# Shaping a minibinder against 4-hydroxybenzoyl-CoA thioesterase

The surface this binder covered on 4-hydroxybenzoyl-CoA thioesterase was made mostly of loops. It offered a phenylalanine, a methionine and several valines to pack against, along with charged side chains and backbone groups available for hydrogen bonding.

Target sequence: MNNINHCCITIDYTPSFHDTDAMGVVWHGNYLKFFEKAREALFRKFNYGYKEMVDSGYVWPIVDAKIKYTAPALAEQTLEIFAKLEEYEHRIKISYLIKDKKTGKKATSGYTTQVAVSATNQEMSFVTPDIFLKCFGIIK

Starting minibinder, 84 residues: GEYSREEALAAFSAEQREQIRRQFERLIARLVERYGGDPESAFANNVDEIREVLRPYVAYIRDLSGVSSEAFLALGRIFLEEAQ

Modelled complex:
């Protein structure tokens, strides 16, 4: 049994005015971009960033996503975005937790689920490819 | 619903059936590794897990819309019978 508790990352992001809607709070759709920033950092930490994905011949479309909005966030409010690998056997599930960095209060949480698809013939994998598992240290 | 053998085969193109066969073989091998037994028992005893694995496949491949998880399961049963 492989322990994946270390397959996580925290990044900071400070929303700009361009991230807000007419009410002056972060537009709800932009949280998906915030999740993406943390996910890209997580994959890069484990040497499976954009270049490595291209080299591996797989694309990883998101096939499910959930967002729960607990409290609004504002421009110039630095956020702490935590991303953690939760599932890896048949799909990649990554959970996210976004907090106000100063107060620690939860702003948003959720998850995304991705599957591996061959870039060449678009065959969807029912079992996560070994290259991902090796990069994340789940198998040798 | 249930799919007859003819309906399950007709739900997919030959290229799709070959891709699905490869992926089902990998999936079944992992279930046998995890739970033991033979391929038929691994499939029969884990249908709910298999259905969950297939859910994104059905949802993502809209050009295959109209094909349910049940069609994929029926095709998987055919592949297991053919492997005997």
């Amino acid at each position: 049994m492989n322990n994946i508790n270390h397959c996580c990352i925290t990044i900071d992001y400070t929303p700009s005015f361009h991230d807000t809607d007419a009410m002056g709070v972060v537009w709800h759709g932009n949280y998906l971009k915030f999740f993406e920033k943390a996910r890209e950092a997580l994959f890069r930490k484990f040497n499976y960033g954009y270049k490595e994905m291209v080299d591996s011949g797989y694309v990883w479309p998101i096939v499910d996503a959930k967002i729960k909005y607990t409290a609004p966030a504002l421009a110039e409010q630095t956020l702490e975005i935590f991303a953690k690998l939760e599932e890896y056997e048949h799909r990649i599930k990554i959970s996210y937790l976004i907090k106000d960095k100063k107060t620690g209060k939860k702003a948003t949480s959720g998850y995304t689920t991705q599957v591996a698809v061959s870039a060449t013939n678009q065959e969807m994998s029912f079992v996560t490819p070994d290259i991902f598992l090796k990069c994340f240290g789940i198998i040798k | 619903g249930e799919y007859s053998r003819e309906e399950a085969l007709a739900a997919f193109s030959a290229e799709q059936r070959e891709q699905i066969r490869r992926q089902f073989e990998r999936l079944i091998a992992r279930l046998v590794e995890r739970y033991g037994g033979d391929p038929e028992s691994a499939f029969a005893n884990n249908v709910d897990e298999i259905r969950e694995v297939l859910r994104p496949y059905v949802a993502y491949i809209r050009d295959l819309s109209g094909v349910s998880s049940e069609a994929f399961l029926a095709l998987g049963r055919i592949f297991l019978e053919e492997a005997q």

The binder met this surface with its second and third helices. Helix 2 ran along the target loop from Glu123 to Val127, while helix 3 covered the target's Pro61, Val63, His90, Arg91 and Val115. Both helices touched the target's Met124 and Phe126.

Each round made one or more mutations in the parent, meaning the best design so far. All structures and binding effects here were computed, and it would take experiments to confirm them.

## Round 1: Q23L/R26I/P56W

Once Q23L/R26I/P56W was in the sequence, predicted affinity was far lower. In the parent, Gln23 hydrogen-bonded to the backbone of target Phe126, Arg26 rested on target Val127, and Pro56 sat against target Val63, Arg91 and Val115. Leucine cannot make that hydrogen bond, and tryptophan needs much more room than proline. The mutant could not be placed reliably on the target, however, so the cause stayed uncertain.

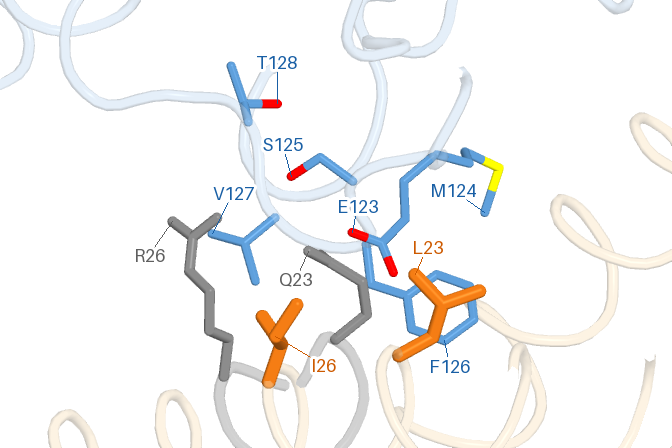
Q23L and R26I beside target residues Glu123 to Thr128, with old side chains in gray, new ones in orange and the target's in blue. Dashes in these pictures mark polar contacts in a single prediction; the text counts only contacts that most of the models share.

## Round 2: R22Q/F24Y/R34T

R22Q/F24Y/R34T was predicted to be unfavorable for binding. It removed two helix 2 arginines that had formed salt bridges, Arg22 with target Glu123 and Arg34 with target Glu89, and added a hydroxyl to the ring lying against target Phe126. Losing the charge pairs was a plausible cause, but no trustworthy complex emerged to check it.

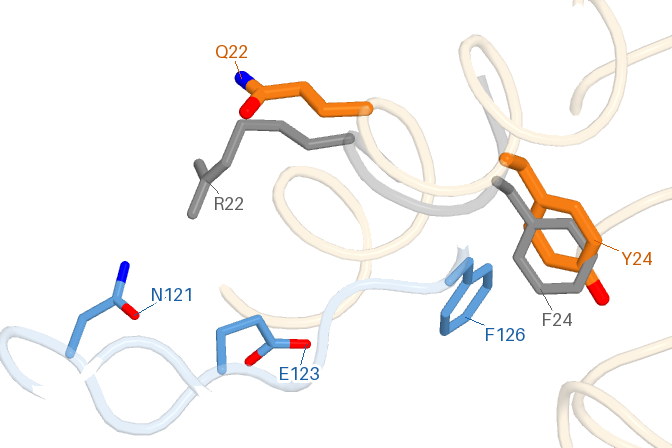
F24Y and R22Q with the target's Asn121, Glu123 and Phe126.

## Round 3: Y35R

This round examined Y35R, and modelled binding was essentially unaffected. On helix 2, Tyr35 had made no lasting contact, and arginine only grazed target Glu89. Elsewhere, binder Glu49 gained a hydrogen bond to target His90, while binder Arg55 came near the similarly charged target Arg91. These shifts may have offset each other, and the parent stayed.

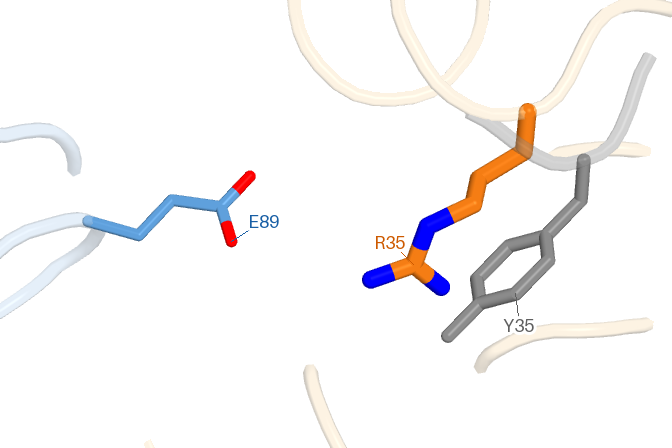
Y35R with the target's Glu89.

## Round 4: E2A/Y35R/P56D

After E2A/Y35R/P56D, the binder was predicted to hold the target far more tightly, and this design became the parent. On helix 3, Asp56 kept proline's contacts with target Val63 and Val115 and added a salt bridge to target Arg91. Binder Arg35 now paired with target Glu89, while position 2, in a loop, stayed out of contact. The binder's Ile20 also reached target Phe126.

Since Y35R alone had been neutral, the new charge pair at position 56 was an attractive explanation, but P56D was never tested by itself.

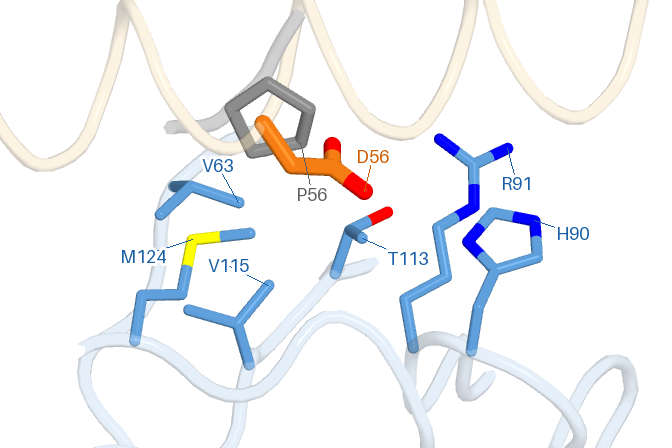
P56D among target residues including Val63, Arg91 and Val115.

## Round 5: R26I

With R26I in the sequence, computed affinity was much lower. The binder's Arg26 had only brushed target Ser125 and Val127, whereas isoleucine settled against Val127. Its helix 2 neighbors lost ground, though: Arg30 left that valine, and Gln23 no longer packed against target Glu123 and Met124. The branched side chain may have gained its contact by shifting how the helix sat.

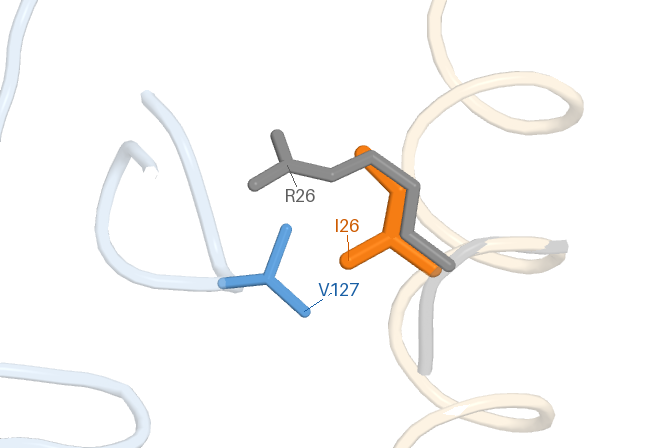
R26I by the target's Val127, with the old binder laid onto the new pose.

## Round 6: Q16N

Q16N was neutral for predicted binding and was not kept. Neither amide made steady contact from this spot on helix 2. The salt bridge between binder Arg35 and target Glu89 disappeared, as did a close approach of binder Glu49 to that same negative charge. Either the bridge mattered little or the two changes balanced.

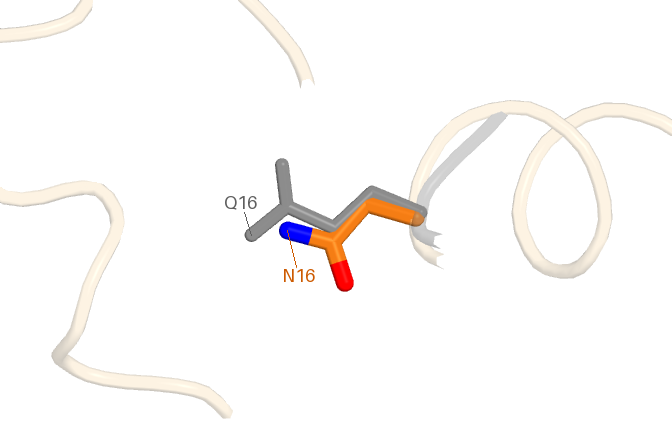
Q16N, with no target residue near enough to draw.

## Round 7: R30S/V53W/A59I

Next came R30S/V53W/A59I, which sharply diminished modelled binding. Binder Ser30 still touched target Val127 but lacked arginine's salt bridge to target Asp130 and its hydrogen bond to the target's Thr128 backbone. On helix 3, Trp53 lay against target His90 and Arg91, giving up valine's contact with Phe126, and Ile59 only skimmed target Val63, where alanine had fitted. Any of these could have contributed.

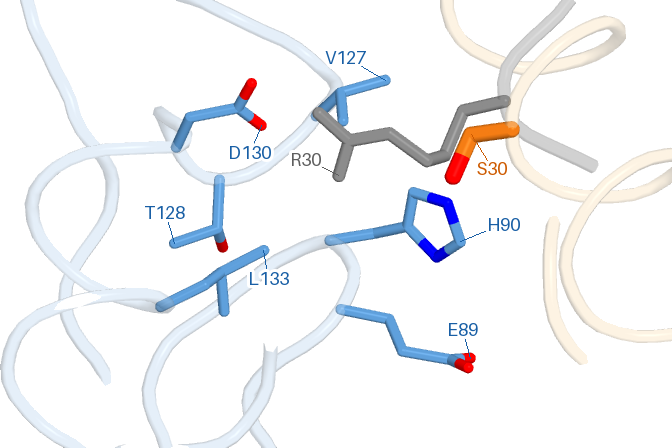
R30S with target residues including Val127, Thr128 and Asp130.

## Round 8: L27I/D56E/Y60F

After L27I/D56E/Y60F, the predicted grip was far looser than the parent's. Binder Ile27 scarcely reached target Phe126 and Val127, both of which leucine had covered. The longer Glu56 kept the salt bridge to target Arg91 but left target Val63 and Val115. Binder Phe60, lacking tyrosine's hydroxyl, lost the hydrogen bond to the target's Gln122 backbone and moved off Pro61 and Val117. Each swap looked conservative, yet each gave up contacts.

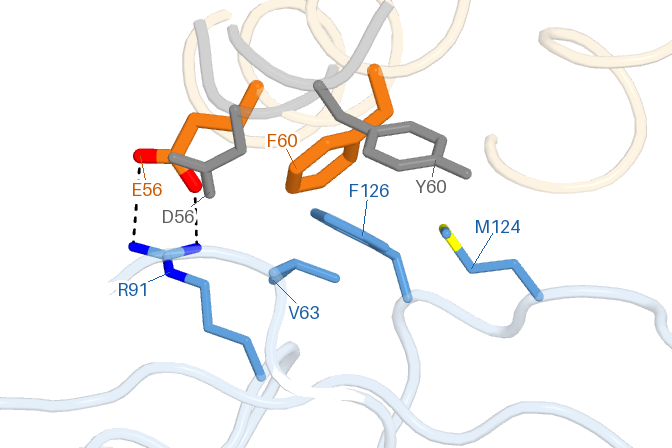
Y60F and D56E with the target's Val63, Arg91, Met124 and Phe126, the old binder laid onto the new pose.

## Round 9: L54G

Once L54G was in place, predicted affinity was higher, and the mutation was carried forward. Neither the parent's leucine nor the new glycine made steady contact from this helix 3 position, and binder Arg30 lost its hydrogen bond to the target's Thr128 backbone. The contacts did not explain the gain.

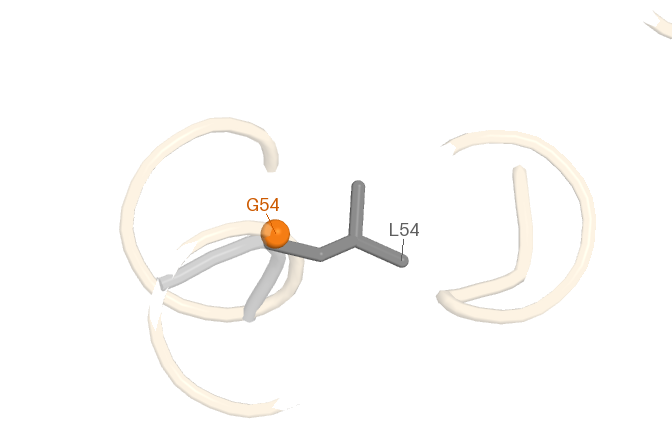
L54G, with no target residue close enough to show.

## Round 10: I20Y/L27Y/A59V

I20Y/L27Y/A59V was computed to be unfavorable for binding. The enlarged binder side chains kept their target partners: Tyr20 met Phe126, Tyr27 met Phe126 and Val127, and Val59 met Val63. However, binder Tyr57 lost contact with Phe126 as binder Phe24 gained it. Extra rings on helix 2 may have crowded a residue that both helices shared.

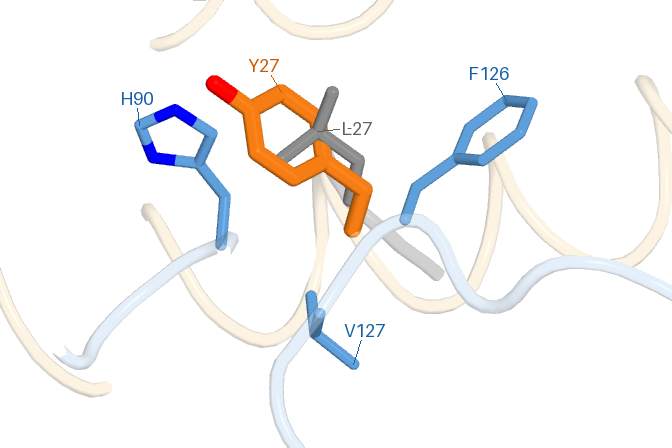
L27Y with the target's His90, Phe126 and Val127.

## Round 11: Q23D/R26V/V53Y

This round tested Q23D/R26V/V53Y, and predicted binding was greatly diminished. No dependable pose was found, leaving only inference. At binder position 23, aspartate may have been too short to reach the target's Phe126 backbone. Val26 introduced branching like the isoleucine of round 5, and Tyr53 put a large ring where valine had fitted against target His90 and Phe126.

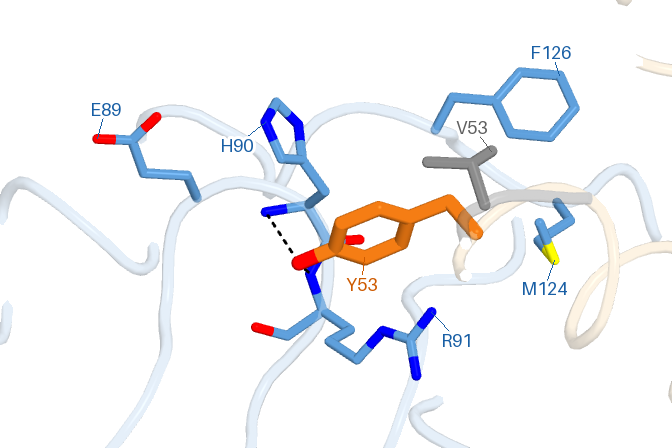
V53Y with target residues including His90, Arg91 and Phe126.

## Round 12: Q23I/L27W/V53I

After Q23I/L27W/V53I, the binder was expected to hold on far more loosely than the parent. All three original side chains had touched target Phe126, and the mutant's placement was too uncertain to read new contacts. Isoleucine could not replace Gln23's hydrogen bond, and the added bulk at binder positions 27 and 53 may have compounded that loss.

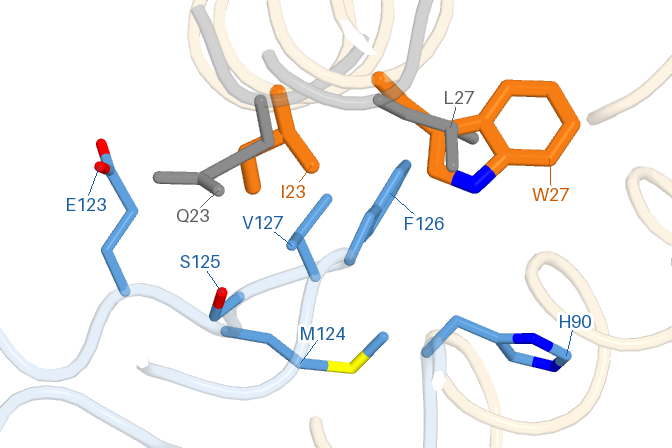
Q23I and L27W with the target's His90 and Glu123 to Val127.

## Round 13: R62L

With R62L in the sequence, computed affinity was lower. Arg62, in a binder loop, had lightly touched target Ile62, while leucine made no lasting contact. Nearby, binder Tyr60 lost its hydrogen bond to the target's Gln122 backbone, so the cost may have been indirect.

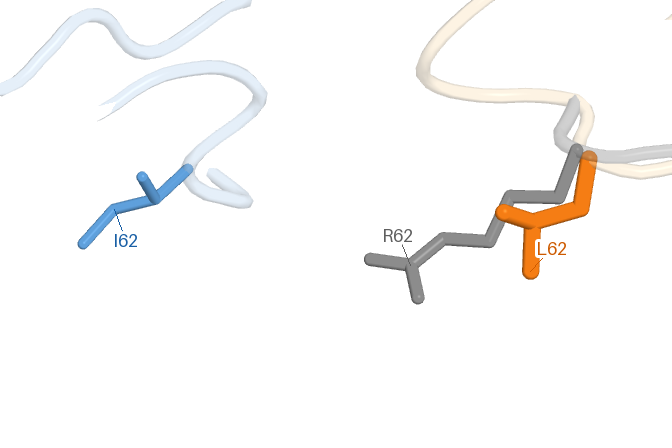
R62L with the target's Ile62.

## Round 14: F24L

F24L was predicted to be neutral for binding, and the parent was retained. On helix 2, leucine rested against target Phe126, which phenylalanine had only grazed. Several binder side chains already surrounded that ring, so another hydrophobic contact perhaps had little to add.

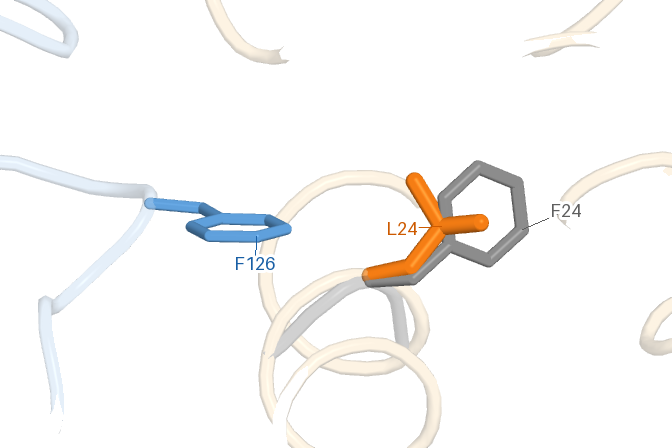
F24L with the target's Phe126.

## Round 15: Y60I

Here the mutation was Y60I, and it diminished modelled binding. On helix 3, isoleucine kept contact with target Pro61 and Met124 and traded Val117 for Val63 and Val115, but it could not hydrogen-bond to the target's Gln122 backbone. Phenylalanine had lost the same bond in round 8, suggesting that tyrosine's reach and hydroxyl offered something hydrophobic packing alone did not.

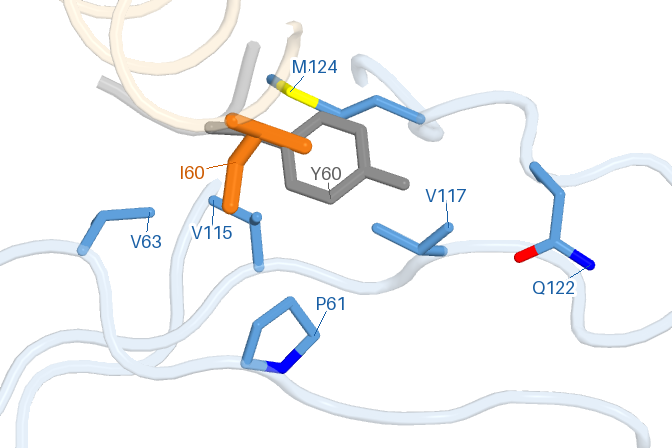
Y60I with target residues including Pro61, Val117, Gln122 and Met124.

## Round 16: V58L

After V58L, the binder was predicted to hold on about as tightly as the parent, which stayed in place. Although position 58 lay on helix 3, neither side chain engaged the target steadily, and no contacts changed elsewhere.

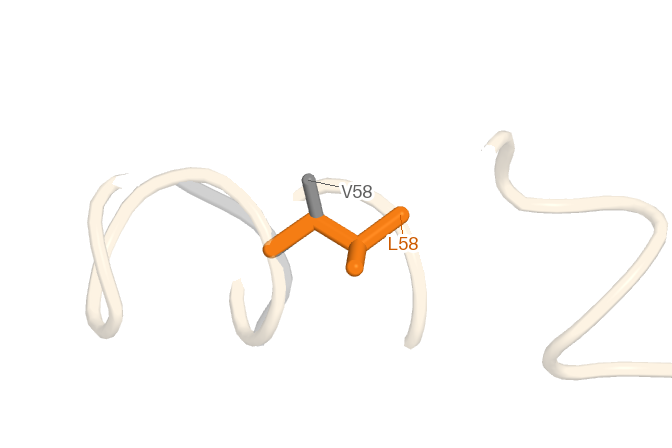
V58L, with no target residue within drawing distance.

## Round 17: A8V/A11L/Q23E

Once A8V/A11L/Q23E was in the sequence, predicted affinity was about unchanged, and the mutations were not kept. The helix 1 positions, 8 and 11, made no steady contact before or after. Binder Glu23 stopped packing against target Glu123 and Met124 but kept Ser125, Phe126 and the backbone hydrogen bond. Glutamate shares glutamine's length and can also accept a hydrogen bond, which may be why it was tolerated.

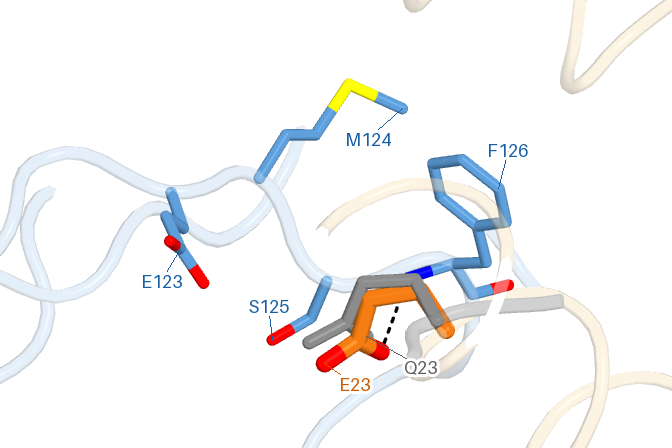
Q23E with the target's Glu123, Met124, Ser125 and Phe126.

## Round 18: R22Q

R22Q was unfavorable for predicted binding. On helix 2, Arg22 had formed a salt bridge with target Glu123, which the shorter, uncharged glutamine hardly reached. Binder Gln23 also lost contact with that glutamate. This isolated one mutation from round 2 and suggested that the charge pair was useful in its own right.

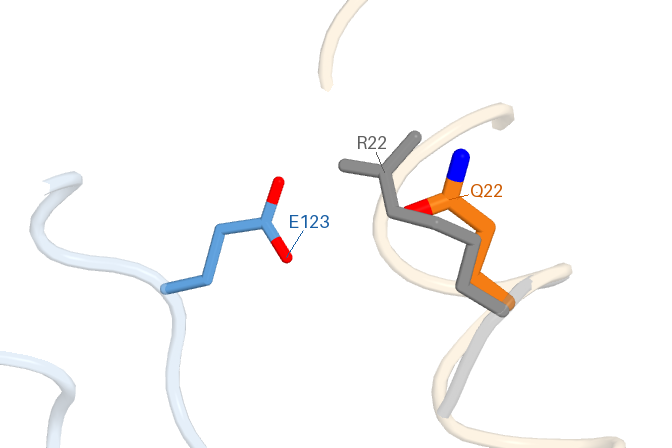
R22Q with the target's Glu123.

## The best design

The best design came from round 9 and carried E2A/Y35R/L54G/P56D. It was predicted to bind far better than the start, with a confidently modelled interface.

Final sequence: GAYSREEALAAFSAEQREQIRRQFERLIARLVERRGGDPESAFANNVDEIREVGRDYVAYIRDLSGVSSEAFLALGRIFLEEAQ

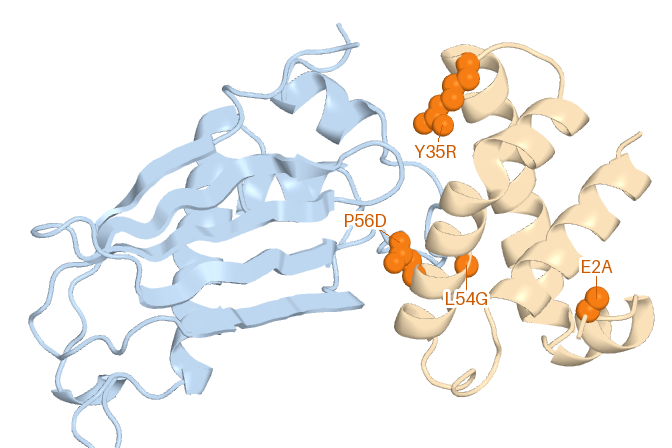
The whole final complex, with the target in pale blue, the binder in pale orange and side chains that differ from the start as orange spheres.

## What this target wants from a binder

The predictions favored a close hydrophobic fit around target Phe126, supplied by the binder's Ile20, Leu27, Val53, Tyr57 and Phe72. They also favored side chains that hydrogen-bond to the target's loop backbone: glutamine at binder position 23, with glutamate tolerated, and tyrosine at 60.

Around that center, the favored design matched charges. Binder Arg22 paired with target Glu123, binder Arg30 with target Asp130, and binder Asp56 with target Arg91 while still touching the nearby valines. Only the first pair was probed by a single mutation. The predictions also preferred the binder's Arg26, Gly54 and Arg62 to the alternatives tried, despite their having little or no direct contact.

The changes to avoid, by these predictions, were branched hydrophobic residues at 26, loss of the arginine at 22 or 62, and replacement of Tyr60. Designs with larger residues at 27, 53 or 59, or with a hydrophobic or shorter one at 23, also fared poorly in the models, though those changes always came with others.